Researcher: The binder covers a surface of helices and loops on an AraC family transcriptional regulator from an unclassified Bradyrhizobium, possibly one domain of the protein. That surface mixes nonpolar side chains with several arginines and an exposed aspartate.

The target sequence is MVMRFRELIEQHYRDHPPLGFYARKLGVTTARLNSCCRVTTGRSSLALINDRLLTEAKRSLLYSDMTVNEIGVALGYDDAAYFNRFFSRRVGLPPGRFRDTPYLGTAEVDRVHWIKLEL

The starting minibinder, of 93 residues, is MEELLEEMLETVREMKEYFKKNGPPEDDDEEVVELAERLYEKALEVGRRRGASDSEALQGFRPQRFIYDLSNLYYEADEIEKLLEEELEKERQ

Co-folded model of the target and the binder:
Amino acid sequence: MVMRFRELIEQHYRDHPPLGFYARKLGVTTARLNSCCRVTTGRSSLALINDRLLTEAKRSLLYSDMTVNEIGVALGYDDAAYFNRFFSRRVGLPPGRFRDTPYLGTAEVDRVHWIKLEL
Amino acid sequence: MEELLEEMLETVREMKEYFKKNGPPEDDDEEVVELAERLYEKALEVGRRRGASDSEALQGFRPQRFIYDLSNLYYEADEIEKLLEEELEKERQ
Repeated sequence: MVMRFRELIEQHYRDHPPLGFYARKLGVTTARLNSCCRVTTGRSSLALINDRLLTEAKRSLLYSDMTVNEIGVALGYDDAAYFNRFFSRRVGLPPGRFRDTPYLGTAEVDRVHWIKLEL
Repeated sequence: MEELLEEMLETVREMKEYFKKNGPPEDDDEEVVELAERLYEKALEVGRRRGASDSEALQGFRPQRFIYDLSNLYYEADEIEKLLEEELEKERQ
């Protein structure tokens, strides 16, 4: 189940679908999806989705010329303020500062296992 | 419509009580995830009945902002409650 869930995340994460979307595609409830994710990975289903969004945000900040606002739009945020808050709350730094701190950005992006495996 | 908006308002008020006891939610807060999903599904139903797009279920309320960053519900709960109260008042005229 979790491998299929990760495949669905890769296909849809930019669209910000509700958890019910993924659960329906997998033939389970959102509660069961979350339970399976916790048992298999130690992470909630929402955390797995947000990991993918966050990894792509970091990659775009470090390896593209896109502005912070452009990155937010590309990731499906309809207002740059919400992308900034999402990123800052999880990384501990604003996106612009993350981009300007190469040591932290490079090390963290290189360590994201399932993204680097080109799922 | 009135019943659907009343259910949404009740959900937001449940969230506010939960937040008073527990503070800002994290991604793995299953209680808030369930309430957020419920709120999101009802907001989509309002949009369907009004002929709005999925991204604009209620004017000024965009559930996608909250489903992936639950802390937004914590910080914006009062504004969401006020919006729903205003929409309910319009329906009860």

Modeller: All structures and binding outcomes here are computed, not measured. Replaced residues belong to the binder, and their contact partners to the target. Each variant is compared with the working design, the best so far.

Researcher: Take asparagine in place of Asp28, tryptophan in place of Tyr40, aspartate in place of Arg65 and glutamine in place of Glu76. The originals contact Arg38, Pro18, Asp78 and Arg85, respectively, and the latter two also touch Tyr82.

Modeller: Predicted binding is reduced, and no reliable pose emerges. Lost salt bridges and a negative charge facing Asp78 may both contribute.

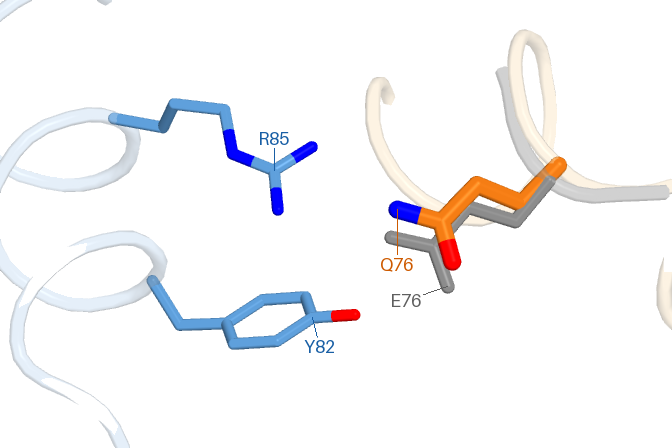
Glutamine in place of Glu76, overlaid on the earlier pose near Tyr82 and Arg85, with the old side chain gray, the new orange and target residues blue. Each close-up shows one of several predicted models, with close polar atoms joined by dashes; the text follows the consensus of the predictions, so the two can differ.

Researcher: What about glutamine in place of Glu37, which hydrogen-bonds to the Leu19 and Gly20 backbone, and valine in place of Ile67, which grazes Pro18 and Leu46?

Modeller: Predicted binding is improved, so both carry forward. Gln37 keeps the Leu19 bond and Val67 skims Leu46. A neutral amide can bond to backbone without burying a charge, though the contacts show no clear gain.

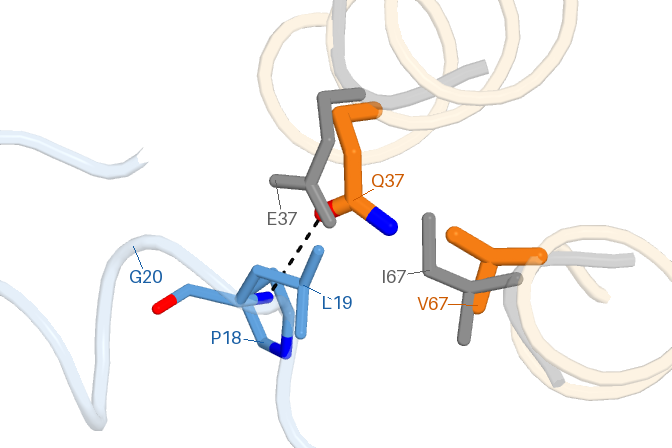
Glutamine in place of Glu37 and valine in place of Ile67, with Pro18, Leu19 and Gly20.

Researcher: Next come phenylalanine in place of Tyr68 and asparagine in place of Asp69. The tyrosine lies against His16, Pro17, Leu46, Ile49 and Leu53, while the aspartate pairs with Arg89 and Arg90.

Modeller: Predicted binding is sharply reduced, leaving the pose uncertain. Losing the charge that faces those arginines is a plausible cause.

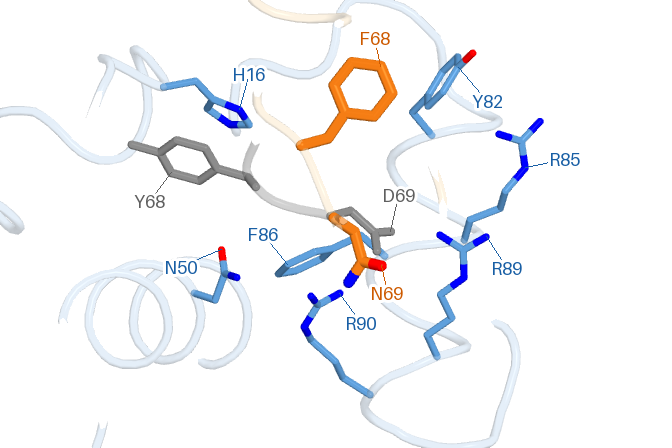
Phenylalanine in place of Tyr68 and asparagine in place of Asp69, overlaid on the earlier pose near His16, Arg89 and Arg90.

Researcher: Consider isoleucine in place of Val33, arginine in place of Gln59, histidine in place of Arg65 and isoleucine in place of Tyr68. Val33 brushes Leu19 and Leu46, Gln59 has no lasting partner, Arg65 pairs with Asp78, and Tyr68 sits between His16 and Leu53.

Modeller: This becomes the working design, with improved predicted binding. Ile33 rests on Leu46, and His65 hydrogen-bonds to Asp78 and Tyr82. Ile68 retains His16 and a backbone bond to Asn50. The gains elsewhere may offset its reduced packing.

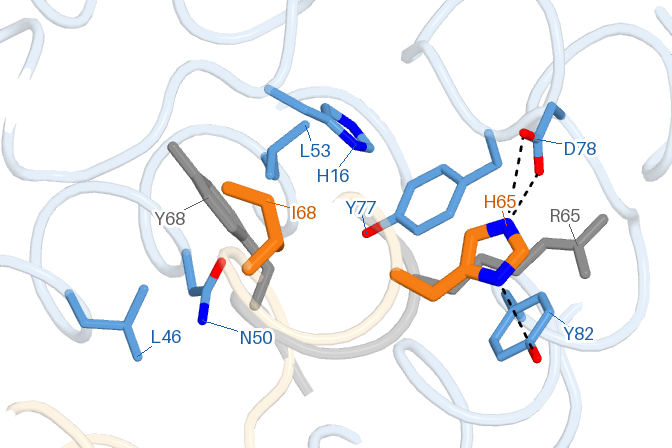
Isoleucine in place of Tyr68 and histidine in place of Arg65, with His16, Asn50, Asp78 and Tyr82.

Researcher: And arginine in place of Pro25, whose backbone bonds to Arg89, with alanine in place of Gln64, which bonds to Asp78?

Modeller: Predicted binding is greatly reduced, with no dependable pose. Removing proline may loosen the loop, and alanine's side chain cannot hydrogen-bond.

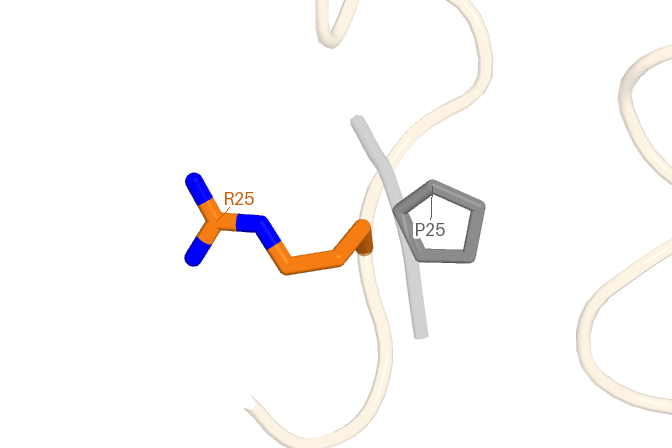
Arginine in place of Pro25, overlaid on the earlier pose, with no target residue close enough to draw.

Researcher: How about arginine in place of Gln64, aspartate in place of Asn72 and isoleucine in place of Leu83? Gln64 bonds to Asp78, Asn72 touches Tyr82 and bonds to Arg85, and Leu83 lacks a regular partner.

Modeller: The pose becomes unreliable and predicted binding is much reduced. A carboxylate might suit Arg85 yet sit poorly against the Tyr82 ring.

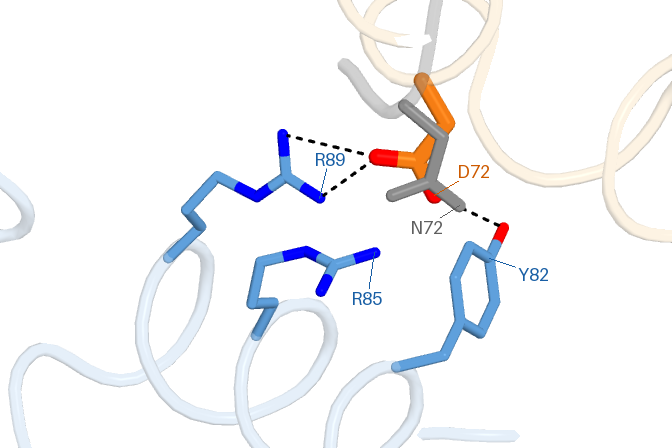
Aspartate in place of Asn72, with Tyr82, Arg85 and Arg89.

Researcher: Suppose we put methionine in place of Glu30, which pairs with Arg38, and arginine in place of Gln64, Asp78's partner.

Modeller: That reduces predicted binding. Met30 lies against Asn34 and Arg38, Arg64 only grazes His16 and Pro17, and binder His65 loses its Tyr82 bond. Weaker hydrogen bonding around Asp78 and Tyr82 may be responsible.

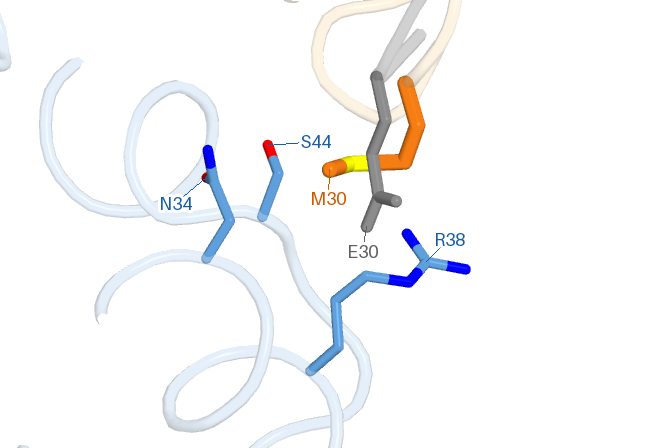
Methionine in place of Glu30, with Asn34, Arg38 and Ser44.

Researcher: What of histidine in place of Asn22, which has no stable contact, and aspartate in place of Asn72, beside Tyr82 and Arg85?

Modeller: Predicted binding is strongly reduced, without a trustworthy pose. Aspartate recurring at 72 casts suspicion on it, although it never appears alone.

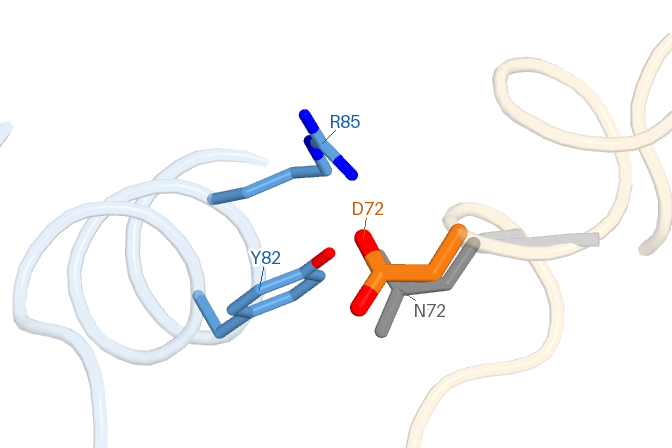
Aspartate in place of Asn72, overlaid on the earlier pose near Tyr82 and Arg85.

Researcher: Now take isoleucine in place of Asp27, leucine in place of Glu30, glutamate in place of Arg62 and asparagine in place of Asp69. Both aspartates pair with Arg90, Glu30 with Arg38, and Arg62 with Asp78.

Modeller: Predicted binding is heavily reduced and the placement is uncertain. Every replacement removes or reverses a complementary charge, so the damage may be shared.

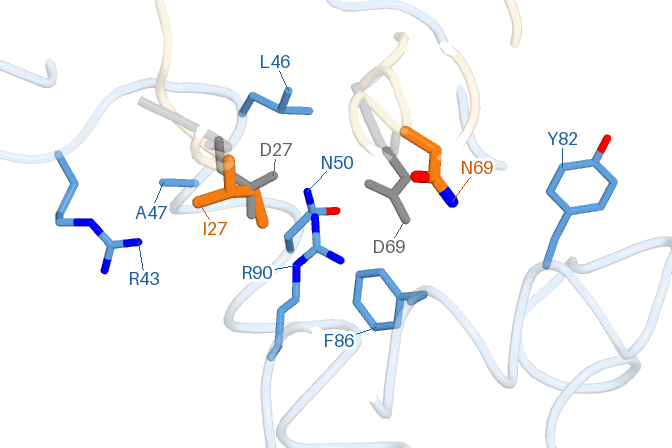
Isoleucine in place of Asp27 and asparagine in place of Asp69, overlaid on the earlier pose near Asn50 and Arg90.

Researcher: And lysine in place of Glu26, which brushes Arg89, alongside arginine in place of Gln64, which bonds to Asp78?

Modeller: There is a large reduction in predicted binding, and no convincing pose. Arg89 may repel the lysine.

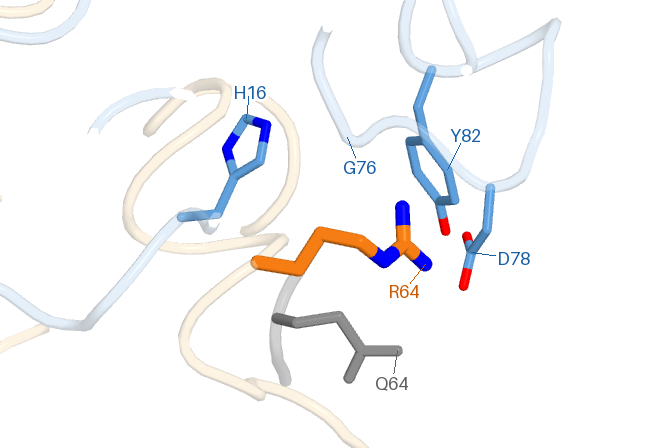
Arginine in place of Gln64, with His16, Gly76, Asp78 and Tyr82.

Researcher: What happens with methionine in place of Glu30, Arg38's partner, and valine in place of Pro63, which makes no consistent contact?

Modeller: Predicted binding is improved, and both are kept. Met30 settles on the target's Thr30, Ala31 and Asn34, while binder His65 gains His16 and Tyr77. Val63 still has no partner but might reshape its helix. Methionine's effect apparently depends on the accompanying replacement.

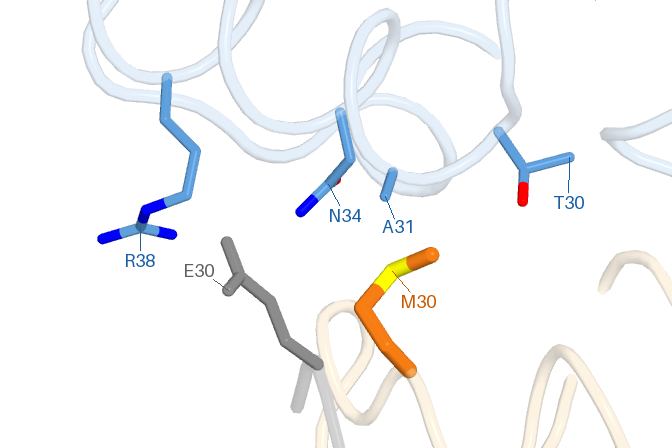
Methionine in place of Glu30, with the target's Thr30, Ala31, Asn34 and Arg38.

Researcher: Consider glycine in place of Asp69, paired with Arg90, and histidine in place of Tyr75, which skims Arg89.

Modeller: Predicted binding is far reduced, with the pose unresolved. Glycine removes the salt bridge and probably makes the loop floppier.

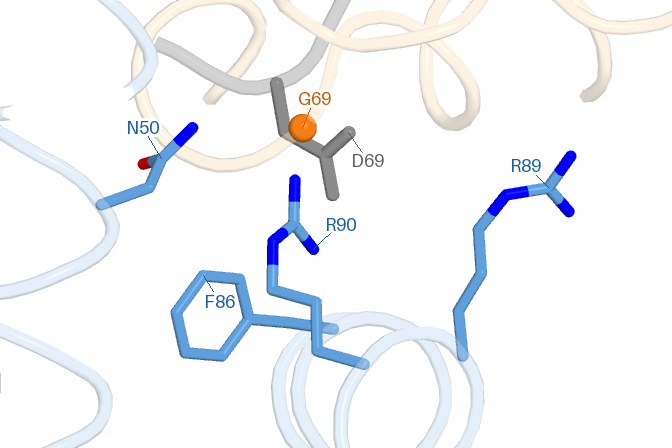
Glycine in place of Asp69, with Asn50, Phe86, Arg89 and Arg90.

Researcher: How do threonine in place of Asp28 and glutamine in place of Arg59 fare? The originals now form salt bridges with Arg38 and Asp78, respectively.

Modeller: They reduce predicted binding. Thr28 merely brushes Arg38 and Ser44, while Gln59 hydrogen-bonds to Asp78. These neutral contacts probably cannot match the charge pairs.

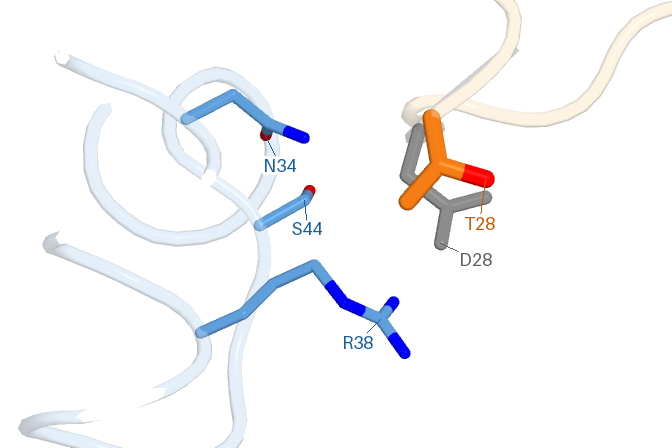
Threonine in place of Asp28, with Asn34, Arg38 and Ser44.

Researcher: Take glutamate in place of Asp27, glutamate in place of Gln37, lysine in place of Ile68 and glycine in place of Asp69. Asp27 lightly touches the Ser44 region, Gln37 meets Pro18 and Gly20, Ile68 meets His16 and Asn50, and Asp69 pairs with Arg90.

Modeller: No firm pose remains, and predicted binding is greatly reduced. Besides the lost Arg90 pairing, lysine may be putting charge into largely nonpolar surroundings.

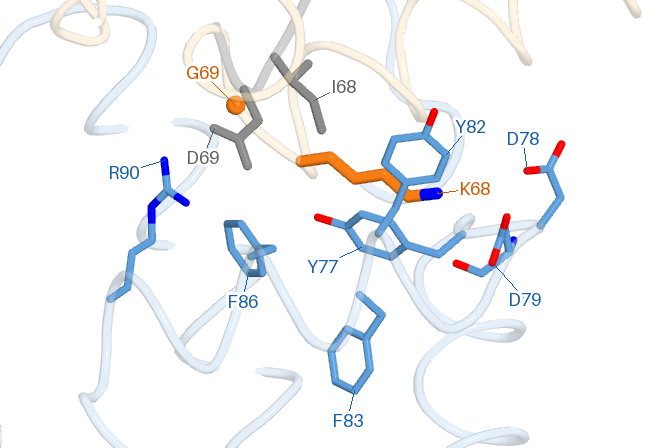
Lysine in place of Ile68 and glycine in place of Asp69, overlaid on the earlier pose near Tyr82, Phe86 and Arg90.

Researcher: What about arginine in place of Gln64, glutamine in place of His65 and lysine in place of Tyr75? Gln64 and His65 bond to Asp78, His65 also contacts His16, Tyr77 and Tyr82, and Tyr75 grazes Arg89.

Modeller: Predicted binding is greatly improved, making this the working design. Arg64 leans on His16, Gln65 bonds to Asp78 and the Gly76 backbone, and binder Ile68 gains Leu46 and Ile49. Lys75 lies against Arg85 despite their like charges. Arg64's earlier losses all have histidine at 65, so its neighbour may matter.

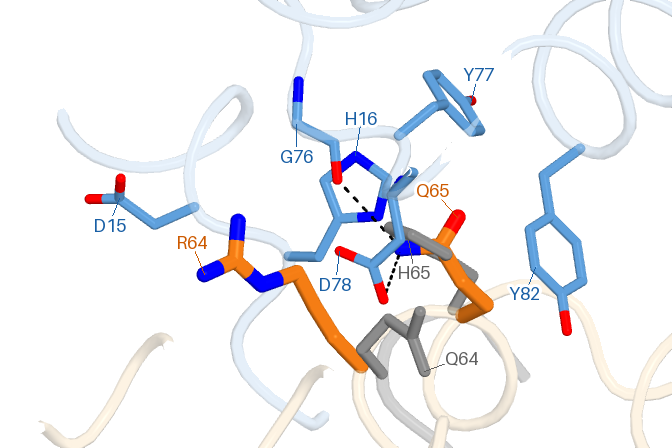
Glutamine in place of His65 and arginine in place of Gln64, with His16, Gly76, Asp78 and Tyr82.

Researcher: Next come arginine in place of Glu41, lysine in place of Arg59, methionine in place of Arg64 and glycine in place of Glu76. The originals contact Arg24 (faintly), Asp78, His16, and Tyr82 with Arg85, respectively.

Modeller: Predicted binding is sharply reduced, with no settled pose. Glycine sacrifices a salt bridge and may weaken its helix, while Arg41 could repel the target's Arg24.

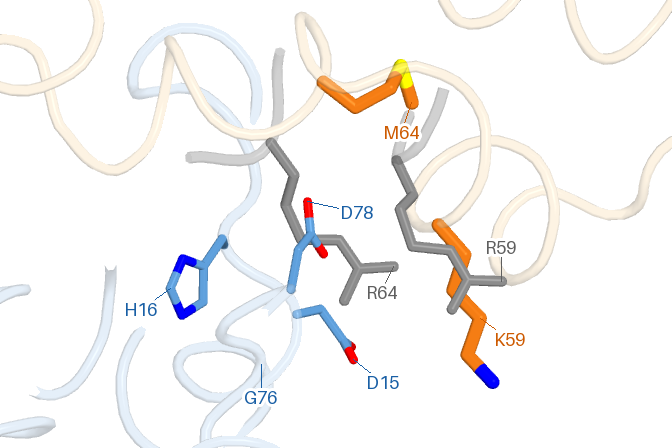
Methionine in place of Arg64 and lysine in place of Arg59, overlaid on the earlier pose near His16 and Asp78.

Researcher: And glutamine in place of Met30, histidine in place of Gln65 and serine in place of Lys75? The originals sit on the target's Thr30 to Asn34 stretch, Gly76 to Tyr82 stretch, and Arg85, respectively.

Modeller: The reduction in predicted binding is large. Gln30 bonds to Thr30 and Ala31, His65 bonds to His16 and Asp78, and Ser75 hardly reaches Arg85. Binder Arg64 loses His16, and Ile68 loses Leu46 and Ile49. The new hydrogen bonds seemingly cannot compensate for that packing.

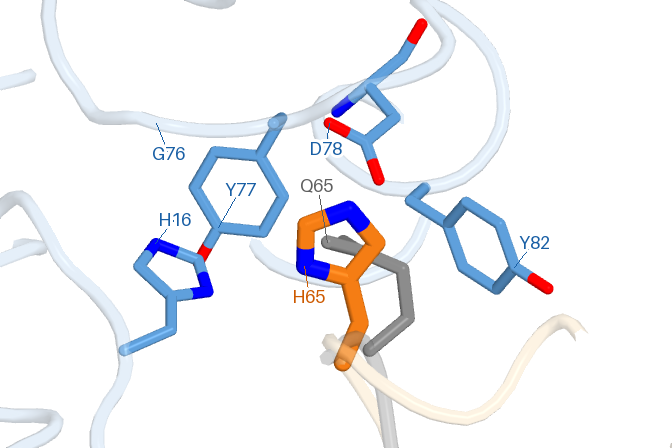
Histidine in place of Gln65, with His16, Gly76, Asp78 and Tyr82.

Researcher: What of glutamate in place of Met30, glutamate in place of Gln37 and isoleucine in place of Val67? Met30 covers the target's Thr30, Ala31 and Asn34, the others touch Pro18, and Gln37 bonds to Gly20.

Modeller: Predicted binding is much reduced. Glu30 pairs with Arg38, Glu37 bonds to the Leu19 and Gly20 backbone, and Ile67 stays on Pro18. Binder Ile68 again loses Leu46 and Ile49, suggesting that this packing outweighs added salt bridges.

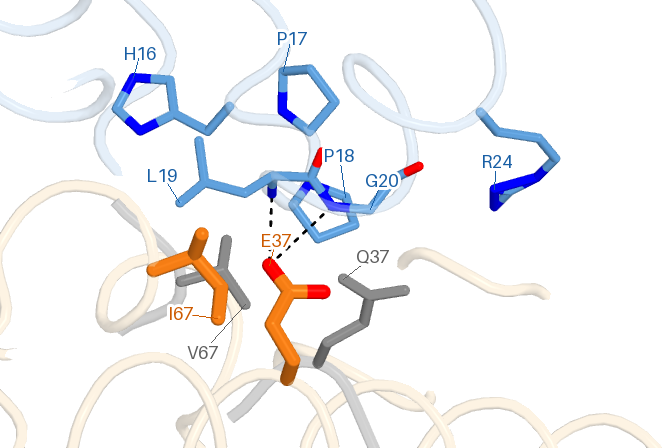
Glutamate in place of Gln37 and isoleucine in place of Val67, with Pro18, Leu19 and Gly20.

Researcher: Which design is best overall?

Modeller: The working design that introduces Arg64, Gln65 and Lys75 together. Its modelled interface is confident, and predicted binding is greatly improved over the start.

Its sequence is MEELLEEMLETVREMKEYFKKNGPPEDDDMEVIELAQRLYEKALEVGRRRGASDSEALRGFRVRQFVIDLSNLYKEADEIEKLLEEELEKERQ

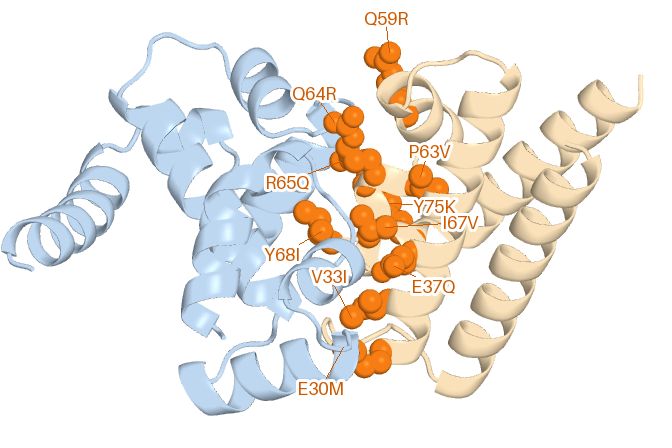
The final complex, with the target pale blue, the binder pale orange and side chains differing from the start as orange spheres.

Researcher: So what does this target want from a binder?

Modeller: The predictions favor nonpolar packing flanked by complementary charges, though replacements come in groups, so individual roles are inferred. Binder Ile33, Val67, Ile68 and Leu70 cover the patch formed by Pro18, Leu19, Leu46 and Ile49, while Met30 covers Ala31 and its neighbours. Neutral amides suit binder positions 37, 65 and 72, facing the target's Gly20 backbone, Asp78 and Tyr82. Arginines at 59 and 64 rest on Asp78 and His16.

Acidic side chains belong at binder positions 27 and 28 for Arg38, at 69 for Arg89 and Arg90, and at 76 for Arg85. The predictions argue against neutralizing those acids, especially Asp69, placing negative charge opposite Asp78 or at position 72, and trading Ile68's packing for extra polar contacts.